Substitutions in an antibody Fv designed against a Caballeronia KTSC domain-containing protein

Target, a KTSC domain-containing protein from Caballeronia: MQTYRNVAGNSGVSAFEILRDGIRVRFADGRTYLYNYRQSGRAHVEQIKQRARAGRGLSSYISQTRVPYADKQDPRDD

Starting Fv, with VH and VL each numbered sequentially: VH: EVQLVESGGGLVQPGGSLRLSCAASGFTFDNYFMHWVRQSPGKGLEWVARIDTYDGDTRYADSVKGRFTISADTSKNTAYLQMNSLRAEDTAIYYCSRKEPLGLIDLDYWGQGTLVTVSS VL: DIQMTQSPILLSASVGDRVTITCRASQDVGDMVAWYQQRTNGSPRLLIYSYKNLLSGVPSRFSGSRSGTDFTLTISSLQPEDIADYYCQQSYGSRLTFGAGTKVEIK

All structures and outcomes are computed predictions rather than measurements, and real binding may differ.

Candidate 1 carries VH p.Asp55Asn/VL p.Tyr92Glu. In the starting design, the initial template, VH Asp55 hydrogen-bonds to target Tyr69 and forms a salt bridge with Lys72, while VL Tyr92 rests against target Asp29, Gly30 and Pro75. Compared with the template, the pair is predicted to reduce affinity greatly. The Fv cannot be placed reliably, so contacts offer no explanation.

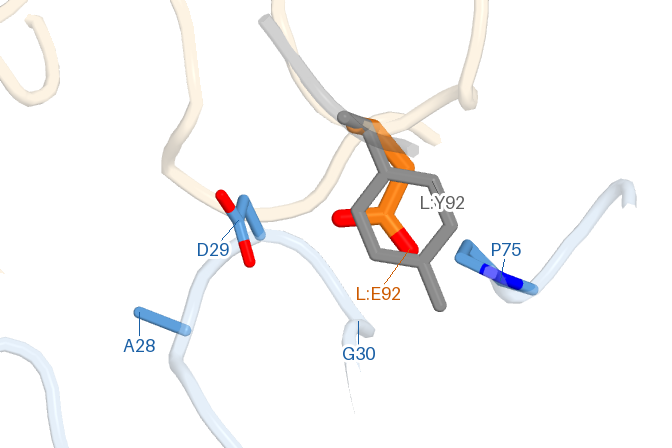
VL p.Tyr92Glu overlaid on the template's pose near target Asp29, Gly30 and Pro75, with the old side chain gray, the new orange and target residues blue. Dashes in these pictures mark polar contacts in a single prediction; some don't hold up in repeat predictions, and the text doesn't count them.

Candidate 2 carries VH p.Asp52Phe, replacing another salt-bridge partner of target Lys72. The model indicates severely impaired binding. VH Phe52 only grazes target Tyr33, and VL Tyr92 loses its packing. The ring probably gives little in return for the lost charge pair.

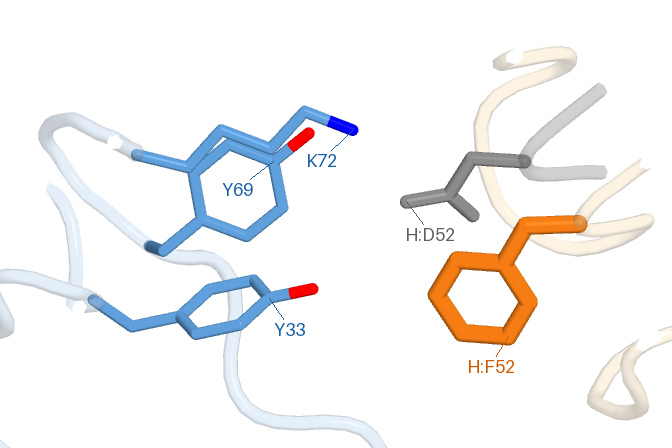
VH p.Asp52Phe with target Tyr33, Tyr69 and Lys72.

Candidate 3 carries VH p.Leu102Phe/VL p.Met32Glu. VH Leu102 sits against target Phe27, Ser59, Ile62 and Ser63 and shares a backbone hydrogen bond with Gly12; VL Met32 contacts target Ala28 and Asp29. Predicted affinity is roughly maintained, and the template stays. VH Phe102 reaches target Tyr33, whereas VL Glu32 scarcely meets the target and VL Tyr92 loses its packing. Gains and losses may cancel.

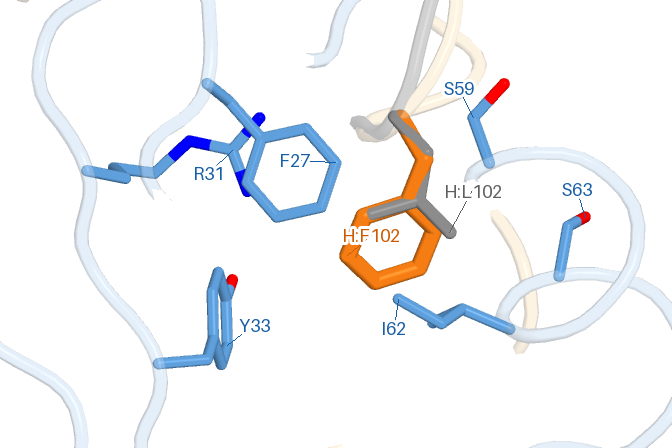
VH p.Leu102Phe with target Phe27, Tyr33, Ile62 and Ser63.

Candidate 4 carries VH p.Leu102Phe alone, replacing the same leucine beside target Phe27 and Ile62. With it in place, the Fv is expected to bind better and becomes the template. VH Phe102 lies against target Phe27, Tyr33 and Ile62, a hydrophobic patch that seems to suit an aromatic ring. By comparison, VL Glu32 appears to offset this gain in candidate 3, perhaps by bringing negative charge near target Asp29.

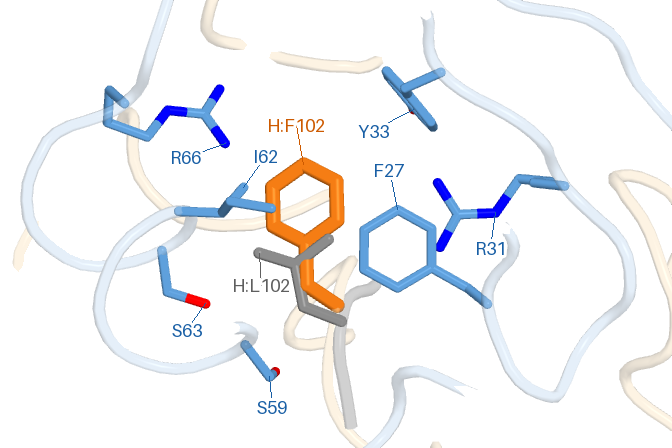
VH p.Leu102Phe with target Phe27, Tyr33, Ser59 and Ile62.

Candidate 5 carries VH p.Asp57Gly. The aspartate both lies against target Lys72 and pairs with its charge. The substitution lowers predicted affinity. VH Gly57 merely brushes target Asp77, and new contacts from VH Arg50 and Arg59 apparently cannot replace the lost interaction with the lysine.

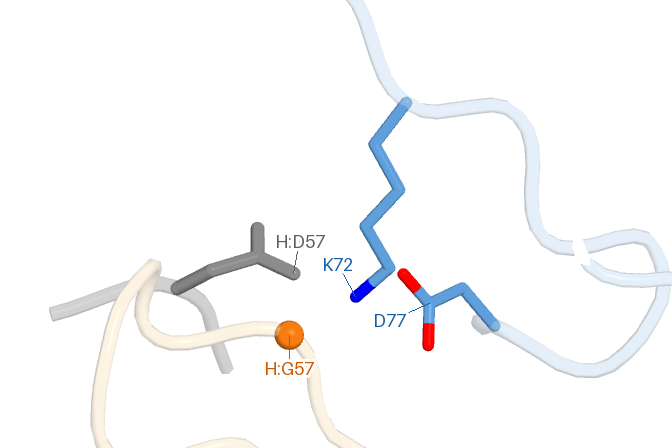
VH p.Asp57Gly with target Lys72 and Asp77.

Candidate 6 carries VH p.Asp55Tyr/p.Glu100Thr. VH Asp55 engages target Tyr69 and Lys72, and VH Glu100 hydrogen-bonds to target Ser63. The modelled Fv holds the target less tightly. VH Tyr55 contacts target Tyr69 and bonds to the backbone of Arg66 and Val67, while VH Thr100 has no stable partner. Target Lys72 loses its salt bridges to VH positions 52 and 55, a likely cost, although neither substitution is isolated.

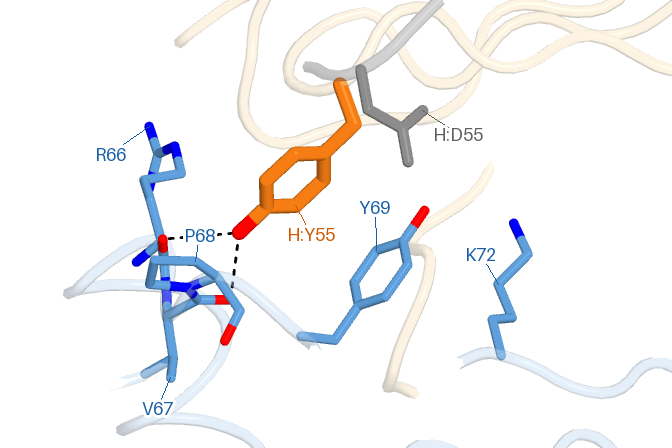
VH p.Asp55Tyr with target Arg66, Val67, Tyr69 and Lys72.

Candidate 7 carries VH p.Glu100Ile/p.Phe102His. The glutamate bonds to target Ser63, and the phenylalanine covers target Phe27, Tyr33 and Ile62. Relative to the template, the pair is predicted to reduce affinity sharply. No dependable binding geometry emerges. Polar histidine may suit the hydrophobic patch poorly, but there are no contacts to confirm this.

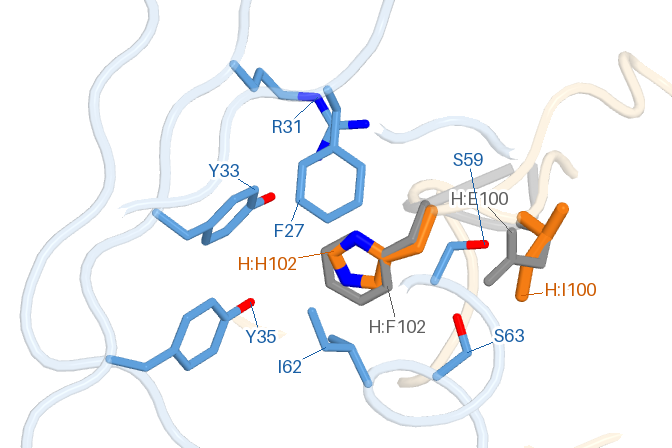
VH p.Glu100Ile/p.Phe102His with target Phe27, Tyr33, Ile62 and Ser63.

Candidate 8 carries VH p.Asn31Tyr/p.Tyr54Arg. Both original residues lean on target Arg66. The model reports improved binding, and this candidate becomes the template. VH Tyr31 contacts target Gln64, VH Arg54 hydrogen-bonds to the backbone of target Ile62 and Ser63, and VH Asp30 regains a salt bridge with target Arg66. These gains may outweigh repulsion between the neighboring arginines, though the credit belongs to the pair.

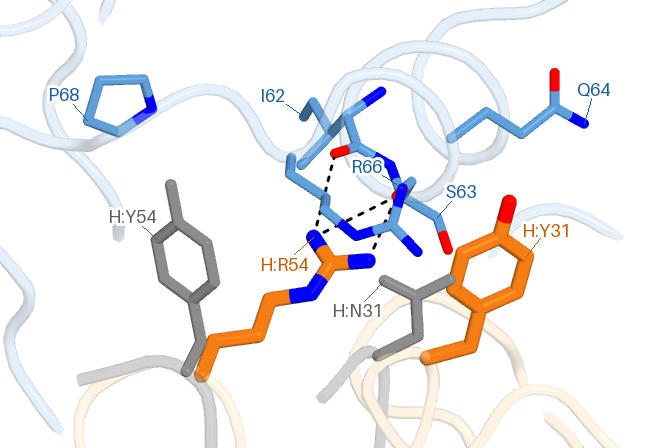
VH p.Asn31Tyr/p.Tyr54Arg with target Ile62, Ser63, Gln64 and Arg66.

Candidate 9 carries VH p.Arg54Ser/p.Arg59Lys. VH Arg54 bonds to the target backbone at Ile62 and Ser63, and VH Arg59 pairs with target Asp77. Computed affinity worsens. The Fv shifts, with VH Ser54 bonding to target Tyr69 and VH Lys59 pairing with target Asp74. Serine's shorter reach may be responsible, but either substitution could contribute.

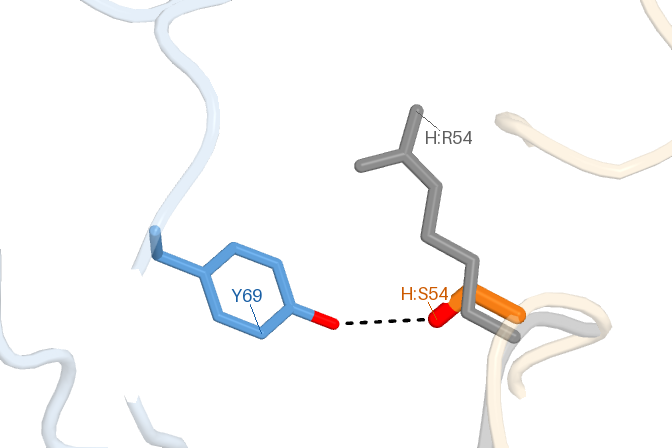
VH p.Arg54Ser with target Tyr69, the template overlaid on the candidate's pose.

Candidate 10 carries VH p.Leu104Val/VL p.Ser91Phe. VH Leu104 lies along the target loop of Asn10, Ser11 and Gly12; VL Ser91 lightly touches target Asp29. With both substitutions, the Fv is expected to bind less well. Its position changes, VH Val104 only skims the loop, and VL Phe91 finds no lasting contact. Valine may be too short, with the added ring offering no compensation.

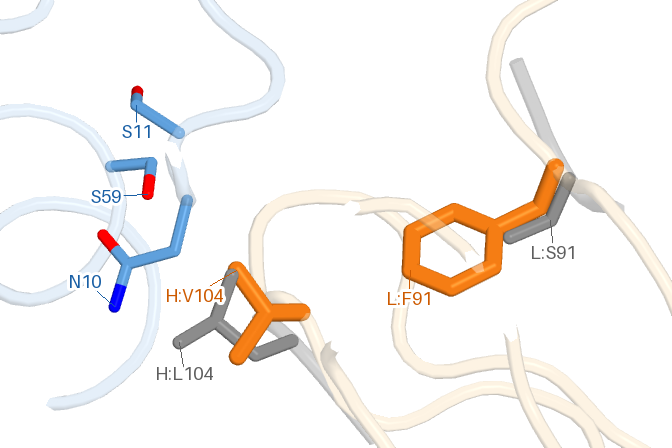
VH p.Leu104Val/VL p.Ser91Phe with target Asn10, Ser11 and Ser59, the template overlaid on the candidate's pose.

Candidate 11 carries VH p.Arg59His, replacing the salt-bridge partner of target Asp77. The substitution leaves predicted affinity about unchanged and is not adopted. VH His59 hydrogen-bonds to the same aspartate, and VH Arg50 gains a salt bridge with target Asp74, which together plausibly compensate.

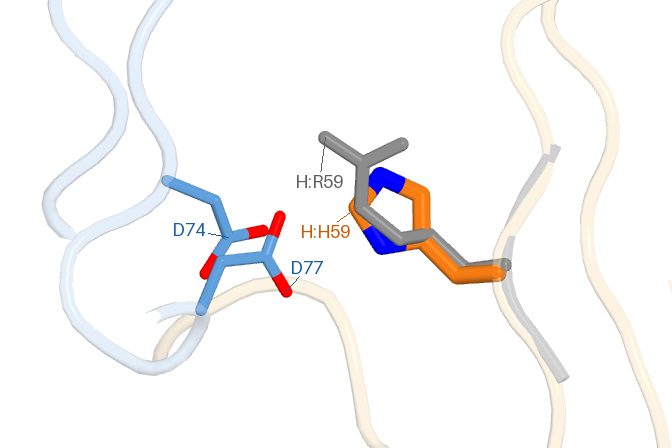
VH p.Arg59His with target Asp74 and Asp77.

Candidate 12 carries VH p.Phe33Glu/p.Arg59Gly. VH Phe33 rests on target Arg31, and VH Arg59 pairs with target Asp77. The Fv is predicted to attach less tightly. VH Glu33 forms a salt bridge with target Arg31, but VH Gly59 lacks a steady partner and VH Arg54 loses its bonds to the target backbone. The new charge pair seems insufficient to cover these losses.

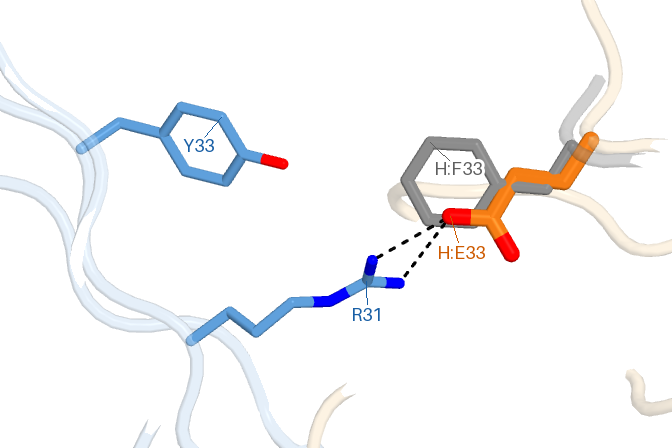
VH p.Phe33Glu with target Arg31 and Tyr33.

Candidate 13 carries VH p.Leu104Arg/VL p.Tyr92Arg. The leucine lines target Asn10 to Gly12, and the tyrosine covers target Asp29, Gly30 and Pro75. Against the template, the pair is predicted to reduce affinity. VH Arg104 still contacts target Asn10 and Ser11 and bonds to the latter's backbone, while VL Arg92 makes only glancing contacts. Lost aromatic packing is a possible cause, not tested separately.

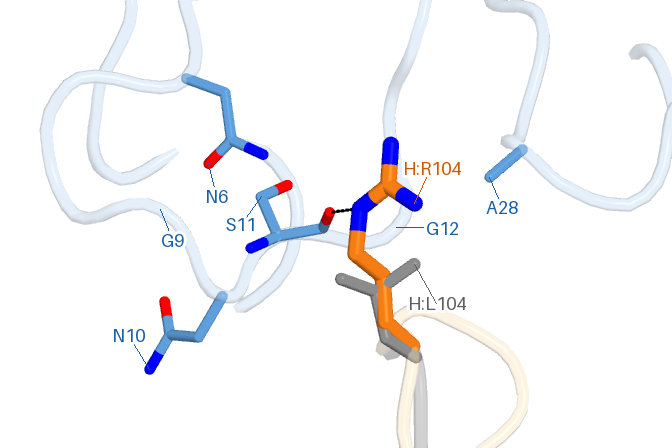
VH p.Leu104Arg with target Asn10, Ser11 and Gly12.

Candidate 14 carries VH p.Asp55Phe, replacing the aspartate that bonds to target Tyr69 and Lys72. The model indicates greatly impaired binding. VH Phe55 retains only packing against target Tyr69, and VH Asp52 also loses its salt bridge. Consistent with candidates 1 and 6, this suggests that the carboxylate helps organize the acidic cluster around target Lys72.

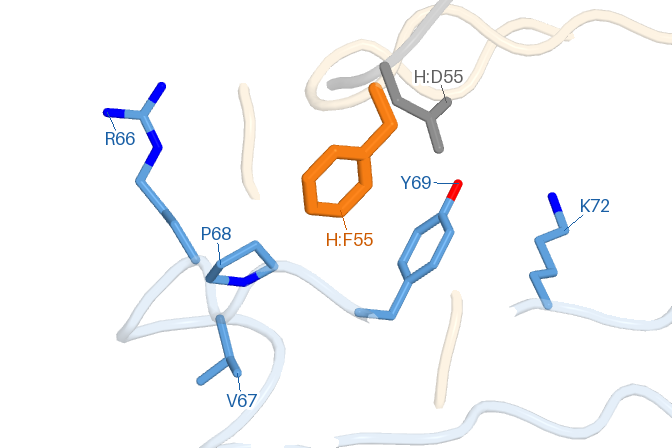
VH p.Asp55Phe with target Arg66, Tyr69 and Lys72.

Candidate 15 carries VH p.Arg59Glu/p.Phe102Trp. VH Arg59 pairs with target Asp77, and VH Phe102 occupies the patch around target Phe27, Tyr33 and Ile62. Modelled affinity declines. VH Trp102 preserves the phenylalanine's contacts, whereas VH Glu59 lies close to target Asp74 and Asp77. Charge repulsion is the likelier cause, although a cost from the larger ring is not excluded.

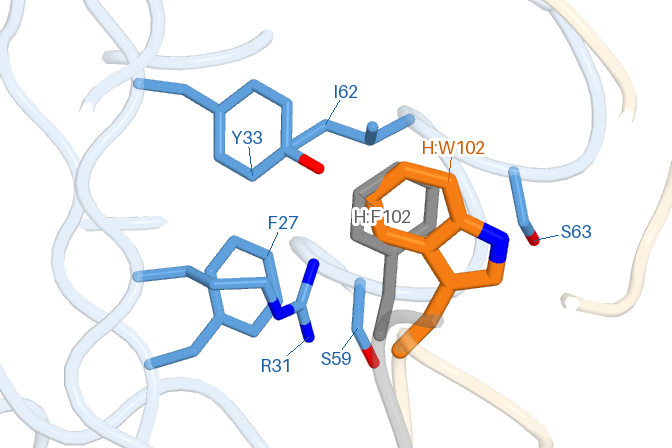
VH p.Phe102Trp with target Phe27, Tyr33, Ile62 and Ser63.

Candidate 16 carries VH p.Gly103Phe. The glycine makes only faint contact with target Gly12. With this substitution, the Fv is expected to bind better and becomes the template. VH Phe103 lies against target Asn10, Ser59 and Ser60, probably filling unused space between loop and helix. VH Tyr31 moves onto target Arg66, and VH Arg54 now bonds to the backbone of target Arg66 and Val67.

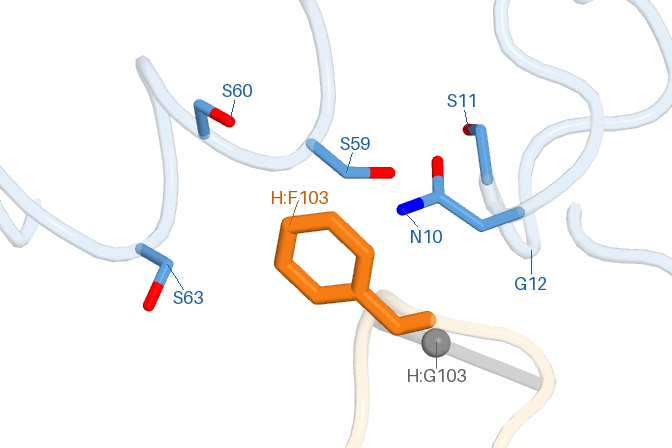
VH p.Gly103Phe with target Asn10, Gly12, Ser59 and Ser60.

The best design overall is candidate 16, which accumulates VH p.Asn31Tyr/p.Tyr54Arg/p.Leu102Phe/p.Gly103Phe with VL unchanged. It is predicted to bind far better than the starting Fv, through a confidently modelled interface.

Final Fv: VH: EVQLVESGGGLVQPGGSLRLSCAASGFTFDYYFMHWVRQSPGKGLEWVARIDTRDGDTRYADSVKGRFTISADTSKNTAYLQMNSLRAEDTAIYYCSRKEPFFLIDLDYWGQGTLVTVSS VL: DIQMTQSPILLSASVGDRVTITCRASQDVGDMVAWYQQRTNGSPRLLIYSYKNLLSGVPSRFSGSRSGTDFTLTISSLQPEDIADYYCQQSYGSRLTFGAGTKVEIK

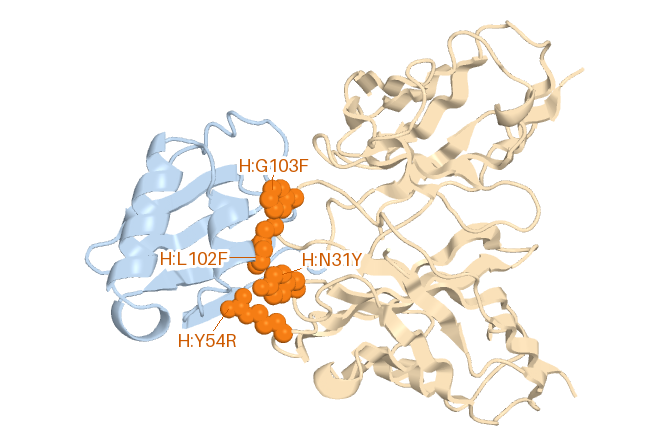
The whole final complex, with the target pale blue, the Fv pale orange and side chains differing from the start as orange spheres.

The predictions favor a hydrophobic CDR-H3: VH Phe102 against target Phe27, Tyr33 and Ile62, VH Phe103 against target Asn10, Ser59 and Ser60, and VH Leu104 along target Asn10 to Gly12. They also favor an acidic CDR-H2, with VH Asp52, Asp55 and Asp57 surrounding target Lys72; replacing any of these singly weakens predicted binding.

Around this core, VH Tyr31 and Arg54 are favored jointly near target Arg66, and VH position 59 accepts arginine or histidine as a partner for target Asp77. The predictions also lean toward keeping the packing residues VH Phe33, VL Met32 and VL Tyr92, although these, like VH Leu104, are varied only in paired substitutions.

The changes most clearly disfavored are those that remove a CDR-H2 aspartate. With less certainty, the predictions also argue against glutamate at VL position 32 or VH position 59, where the target is acidic, a polar ring at VH position 102, and shorter side chains at VH positions 54 and 104.